The target is a flavin reductase domain-containing protein from Methylocystaceae: MSEAGEDPIDPRAFRRAAGCFATGVSIVAAKDELGRRVGVTANSFVSVSLDPPLISVALARSLSSMPAFERASHFGISVLGEEQADCAMRFASRGADKWAGTPSAAGVCGAPLIRDAIATFECARYAMHDGGDHHILIGRVLKLTSAPSRRPLLFHAGAFATLSAPSQAPAALVGA

The starting design is a 77-residue minibinder: MDDEKYYEMLGSEIAFNMFDFFLDNLEEFKELRKKASGKDRKEIDRQRREHIKEQRRLFKYALENPKFAKLFEELVE

The predicted pose of the binder on its target:
């Protein structure tokens, strides 16, 4: 940012423009070297590749949990449903007791996953790239789940949001 | 605004983004109020109070930090 040319991009203007792009909300989680769970709410999840099956998430370098993510061989991503805004704020807040009172399970490789998430991705670390004040973490997906009939928690313009109408996906029909 | 200070208090990019938008909304309510009179001012004040109430609910965990709670209350005064 500080090396922008003659007219540096105002960080507030940047956040406003980026906020126009609505996203889902996820919990990114791993275990530290002592086996303790760490996690943080993020809206930067993106699918990357089908072959190999890759996803990415950008995480701020300043996160207190970053040392755990830098060392972890595996991590989990849990996509939150519209009913899970309290979970989102818990994992978004410094000092909150994130895991107490949050139903969770370990995946097959030990990655922490949020119970009742609408989708989960259990990942092996594939790469970590420089993203300025963030790391771009790439995961190779080892196992996934989804509940496509459930409605997602959204983030837009600095606020949580929900879809205005029920899901209309044909595959969610009975007997599918 | 000192982004690093607020980010450190809040602990995540999502919480920081929510707070940054809240600050802009508070400023927008102030500007709208300056331009309004009579009934319009009362409605703007009502919307501001409802917005602050919603933000307290959303930030309930962050407000457990006394430094952030003090800052929040000073801003909504």

The target site combines a largely nonpolar patch (M89, A92, F155, F160) with an arginine-rich helix (R12, R15, R16), the charged pair D86 and R90, and a loop bearing R94. The binder meets it with three helices and the loop between the first two. All structures are models, and each gain, loss or preservation of binding is assessed by computation rather than experiment.

## Mutant 1

I14L/F21Q/D24V, all in binder helix 2, is predicted to be advantageous and becomes the working design. L14 stays against target T41, F155 and F160 but leaves A42 and N43. Q21 retains only target G158, and V24 trades salt bridges to target R12 and R16 for nonpolar contact with R12. These mostly reduced contacts do not explain the gain.

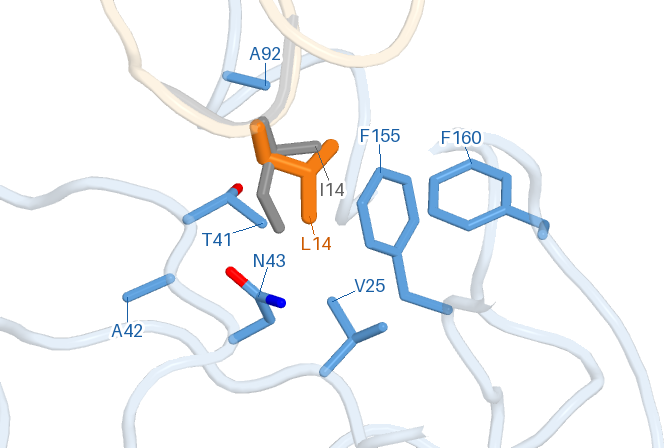
I14L near target T41, F155 and F160, with the old side chain gray, the new one orange and target residues blue. The close-ups each come from a single predicted structure, whose polar contacts are dashed; the text follows the consensus of the predictions, so the two can differ.

## Mutant 2

With F59Y/Y61S in helix 3, the modelled interface deteriorates. Y59 still meets target M89, but serine is too short to reproduce Y61's hydrogen bonds to target D86 and R90 or its cover of M89, the likelier cause. The working design is unchanged.

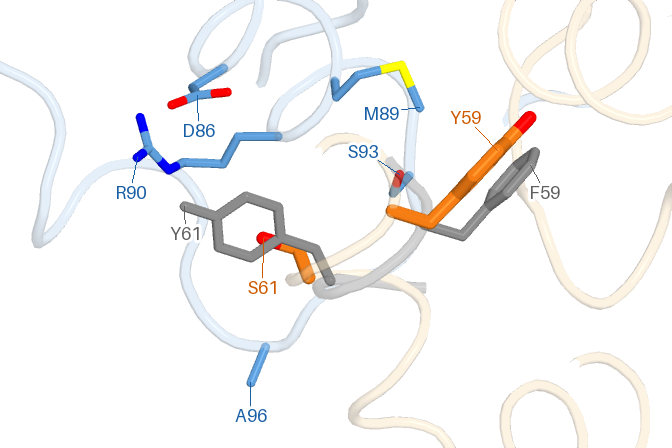
Y61S and F59Y beside target D86, M89 and R90.

## Mutant 3

Y7N/S12I/N17V is predicted to be severely damaging and is dropped. N7 loses target A60, while V17 keeps F155. In the loop, I12 reaches target V40, T41 and L63, but its side chain cannot hydrogen-bond as serine does, and binder L14 loses T41. A branched residue may fit this loop poorly.

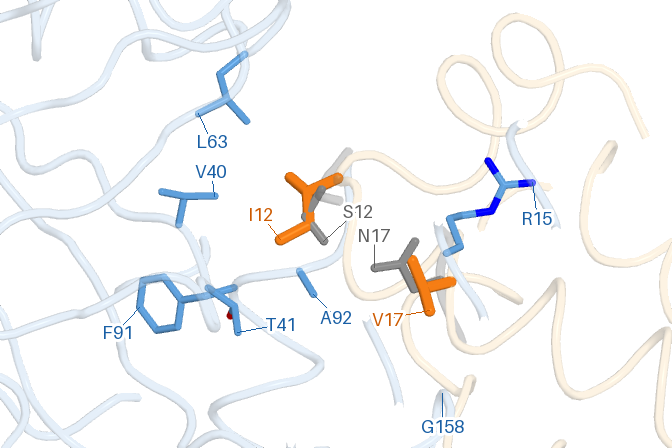
S12I and N17V with target R15, V40, T41, L63 and A92.

## Mutant 4

G11P/M18F/K60H/Y61N causes the modelled interface to deteriorate sharply, leaving no reliable binding mode, and is discarded. Proline restricts the loop, phenylalanine stiffens the side chain facing target M89, F155 and F160, and the helix 3 substitutions replace both partners of target D86. Any could contribute.

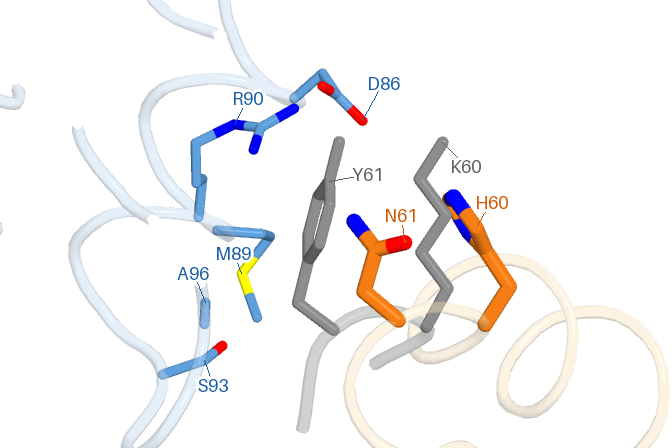
Y61N and K60H near target D86, M89 and R90, with the mutant laid onto the earlier pose.

## Mutant 5

With L10F/G11D/F16I/N17M, the modelled interface improves, giving a new working design. Where glycine made little contact, D11 forms salt bridges with target R94 and K98, hydrogen-bonds to A92 backbone to backbone, and rests against V40 and L63. I16 keeps target R15, M17 adds R15 to F155, and the backbone bond to R94 shifts from binder position 10 to 9. Charge pairing by D11 is the most plausible source of the gain, though it is not isolated.

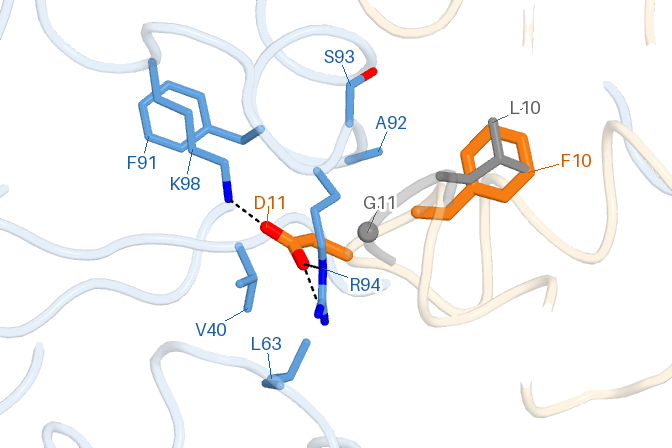
G11D and L10F among target V40, L63, A92, R94 and K98.

## Mutant 6

E13L/A15K/L23F/L58F is predicted to be highly damaging and is rejected; the binder can no longer be placed with confidence. L13 cannot preserve the salt bridge from E13 to target R15. K15 puts a long, charged chain close to target M89 and A92, and F58 adds bulk by M89 and F160, so crowding is possible.

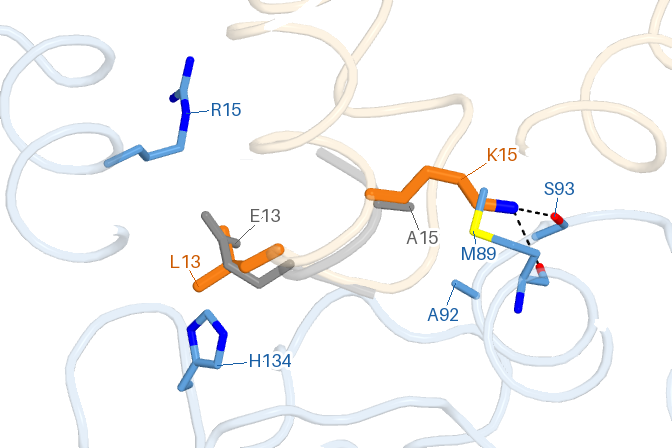
A15K and E13L with target R15, M89, A92 and H134.

## Mutant 7

F10L/M17T is predicted to be tolerated, with no clear change, so the working design stands. Either residue at position 10 only grazes target A92 and R94, and T17 preserves methionine's contacts with target R15 and F155. Neither position appears to need the larger side chain.

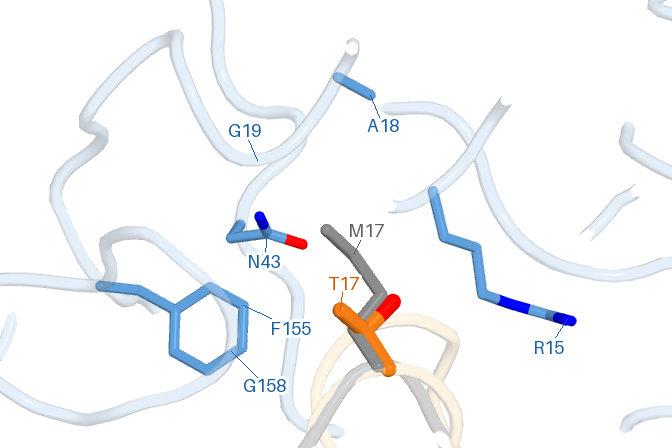
M17T beside target R15 and F155.

## Mutant 8

The substitutions L14I/I16E/Q21F/I44V make the modelled interface deteriorate and are not retained. I14 keeps leucine's partners, E16 forms a salt bridge with target R15, F21 regains R16 and A157, and V44 lies off the interface. Helix 1 loses contacts through Y7, but it also does so in mutant 7, leaving the result unexplained.

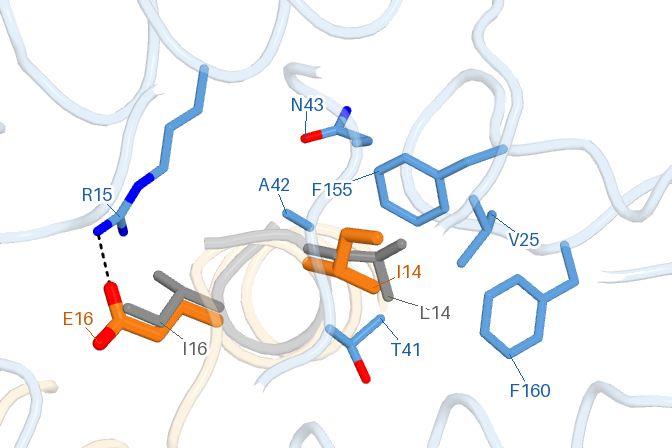
L14I and I16E with target R15, V25, N43, F155 and F160.

## Mutant 9

For A15M/M18Q, the predicted damage is large, and neither is kept. M15 presses against target A92, polar Q18 loses M89 and F160, and binder F59 also leaves M89. Extra bulk at position 15 may push the binder off this nonpolar patch.

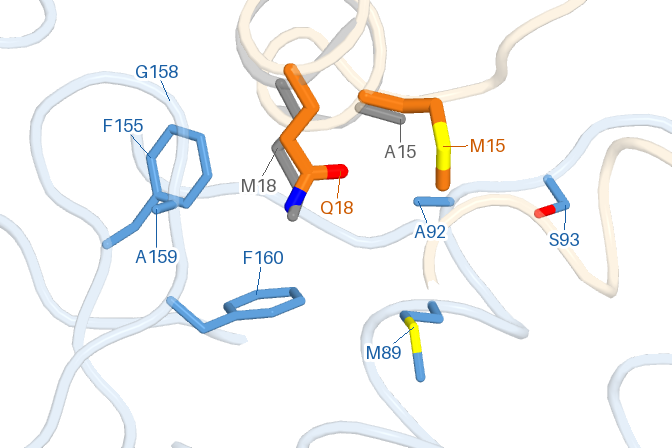
M18Q and A15M near target M89, A92, F155 and F160.

## Mutant 10

D3F/F10Y is predicted to be damaging and is set aside. F3 gives up a salt bridge with target R15 and scarcely reaches R12, whereas Y10 remains as peripheral as phenylalanine. An acid probably suits the start of helix 1 because it faces these arginines.

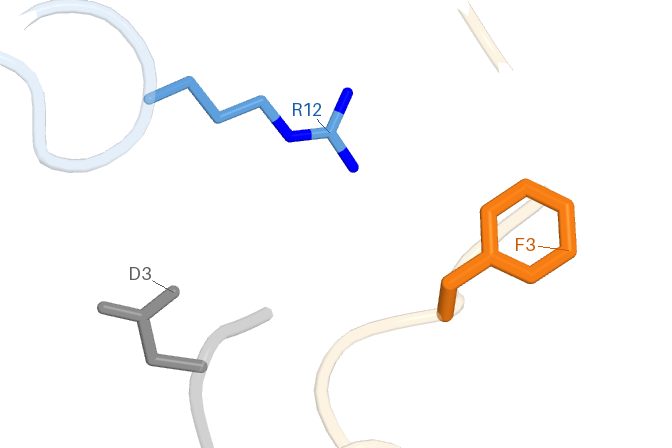
D3F near target R12, with the old binder laid onto the new pose.

## Mutant 11

Under M9E/M18S, the modelled interface holds steady, and the working design stays. E9 keeps the backbone bond to target R94 and adds a hydrogen bond to the G95 backbone. S18 loses target M89 and F160 but hydrogen-bonds to the G158 backbone. The new bonds may offset the lost nonpolar contact, so methionine is not indispensable at position 18.

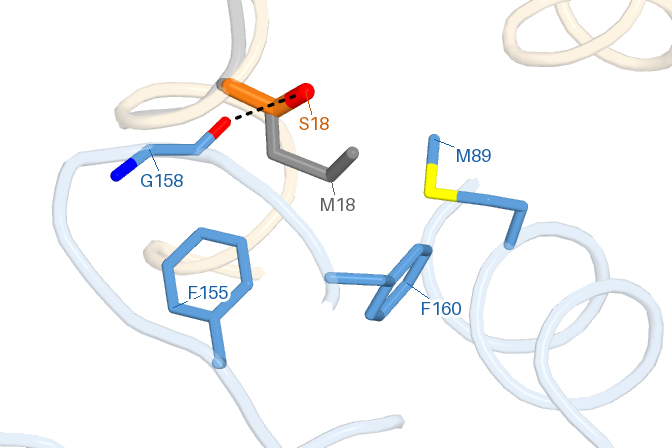
M18S with target M89, F155, G158 and F160.

## Mutant 12

M9F/A69K is predicted to be advantageous, and both substitutions enter the working design. F9 makes the same backbone hydrogen bond to target R94 as methionine, and position 69, in helix 4, has no persistent target contact before or after. The contacts offer no explanation.

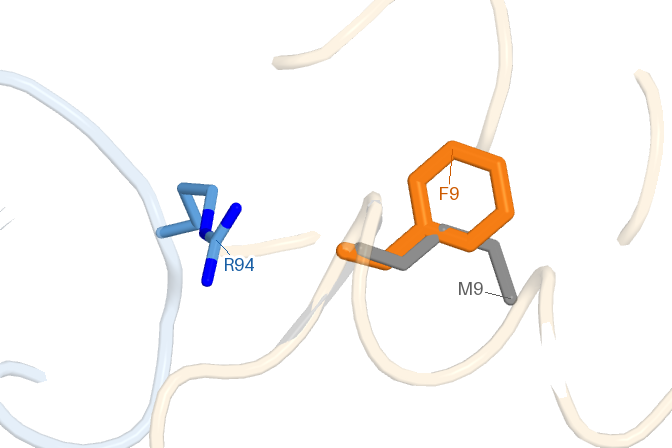
M9F beside target R94.

## Mutant 13

With E13Q/D20L/K60F, the modelled interface deteriorates, so the working design is retained. Q13 still lies against target H134. L20 exchanges a salt bridge with target R12 for contact with R15, and F60 abandons the salt bridge with D86. Losing two charge pairs is a reasonable explanation.

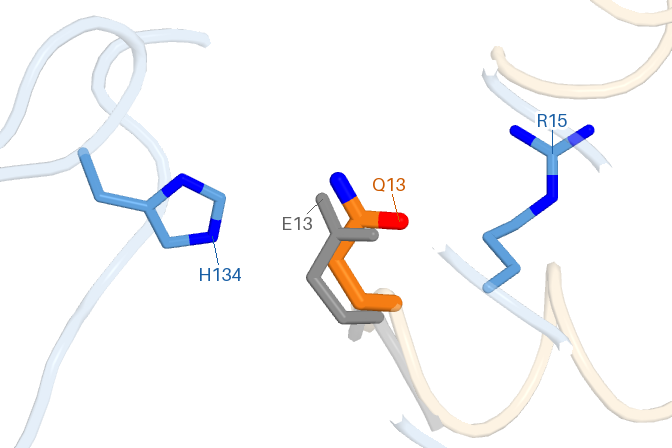
E13Q near target R15 and H134.

## Mutant 14

L14S/I16E is predicted to be damaging and goes no further. Small, polar S14 keeps target N43 and F155 but loses V25 and F160, probably leaving a nonpolar hollow underfilled. E16 again pairs with target R15 without a net benefit, and may itself carry a cost.

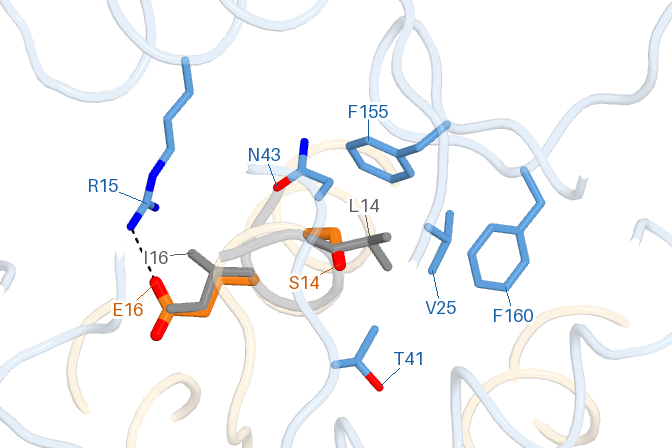
L14S and I16E with target R15, V25, N43, F155 and F160.

## Mutant 15

M17E/Q21W/V24D/L63M leaves the modelled interface about as good as before and is not adopted. E17 and W21 hydrogen-bond to the backbones of target G158 and A157, respectively, and D24 restores salt bridges to R12 and R16. Binder M63 stays off the interface. Contacts lost by helix 1 may cancel these additions.

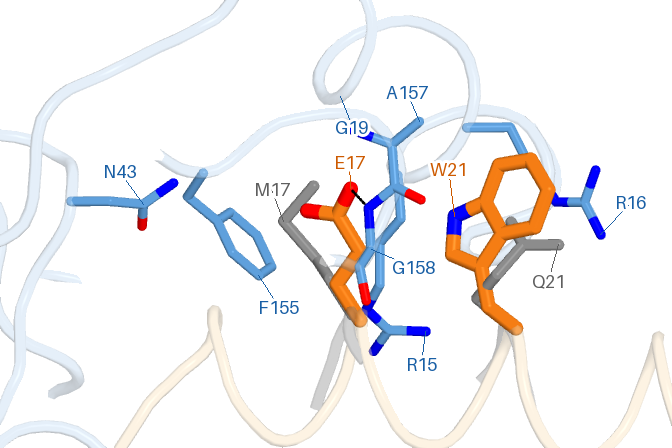
M17E and Q21W near target R16, F155, A157 and G158.

## Mutant 16

Y6R/F9K/D20N is predicted to be damaging, and the working design is unaltered. R6 loses tyrosine's contact with target R15, and N20 cannot form the salt bridge to R12, although K9 keeps the backbone bond to R94. All three make the binder more positive, which likely suits this basic surface poorly.

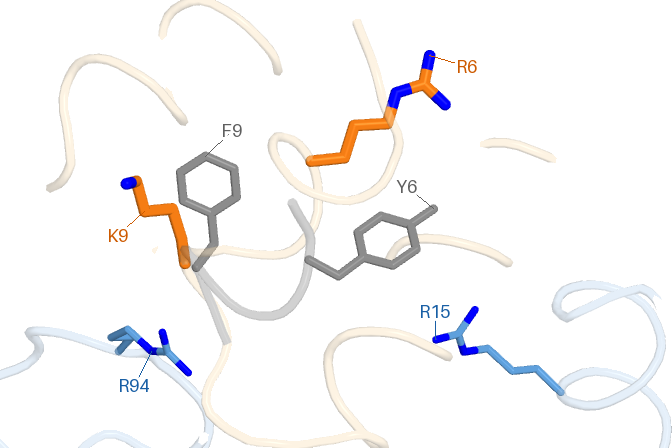
F9K and Y6R with target R15 and R94.

## Mutant 17

With A15V/M17Y/M18Q, the modelled interface deteriorates greatly, and the mutant is discarded. V15 contacts target M89 and A92, and Y17 spreads onto G19, A157 and G158, but Q18 retains only F155. As in mutant 9, a larger residue 15 accompanies Q18, so their effects cannot be separated.

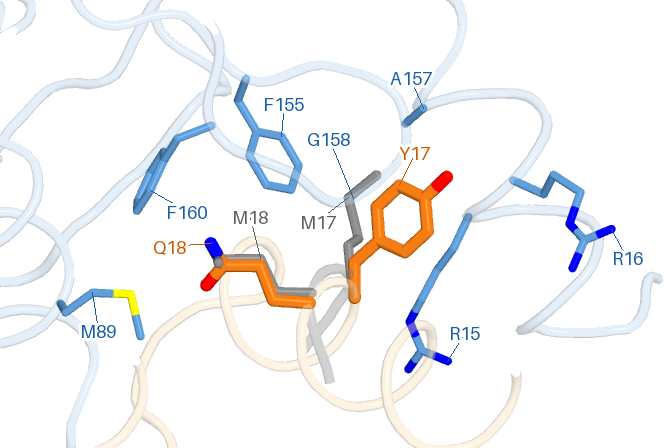
M17Y and M18Q among target R15, M89, F155, G158 and F160.

## Mutant 18

Y6Q/M17G/A62K is predicted to be strongly damaging and is rejected. Q6 loses target R15, while G17 loses F155 and may destabilize helix 2. K62 gains a hydrogen bond to the backbone of target R94, apparently too little to compensate.

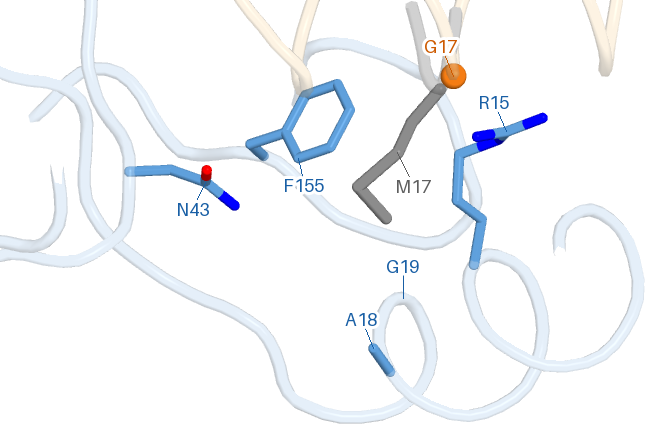
M17G near target R15 and F155.

## The final design

The best design overall is mutant 12, which carries forward the substitutions of mutants 1 and 5. Its interface is modelled with confidence and is predicted to be far better than the starting one.

Final sequence: MDDEKYYEFFDSELAIMMFDQFLVNLEEFKELRKKASGKDRKEIDRQRREHIKEQRRLFKYALENPKFKKLFEELVE

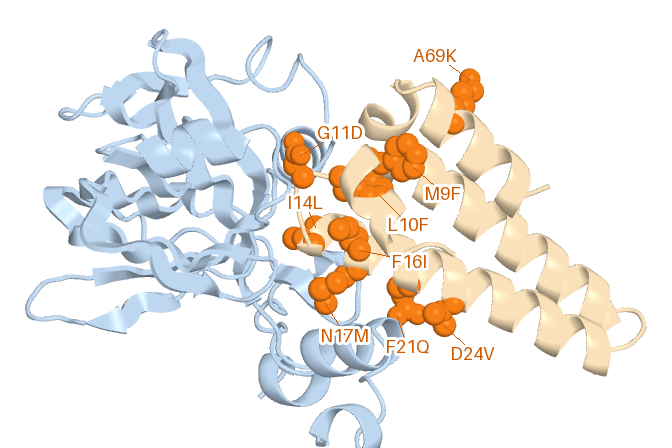
The final complex, with the target pale blue, the binder pale orange and side chains that differ from the start as orange spheres.

## What the target wants

The predictions favor a nonpolar center with matched charges around it, although no substitution is tested alone. Binder L14 fills the space by target V25, F155 and F160, while M18, L58 and F59 cover the patch around M89 and F160. Position 15 appears to need a small residue, since every enlargement occurs in a severely damaged mutant. In the loop, the models favor an acid at 11 for target R94 and K98, and a small hydrogen-bonding residue at 12 for T41.

At the edges, binder D3 and D20 complement target R15 and R12, and Y6 rests against R15. Binder K60 pairs with target D86, and Y61 provides both a ring and a hydroxyl for D86, M89 and R90. Position 17 accepts methionine, threonine or glutamate, each reaching target F155, and position 10 accepts leucine or phenylalanine.

The predictions argue against removing these charge pairs, adding positive charge opposite the target's arginines, and shrinking L14 or Y61. Proline at 11, glutamate at 16, glycine at 17 and glutamine at 18 are also suspect. Additional contacts alone do not reliably improve the modelled interface.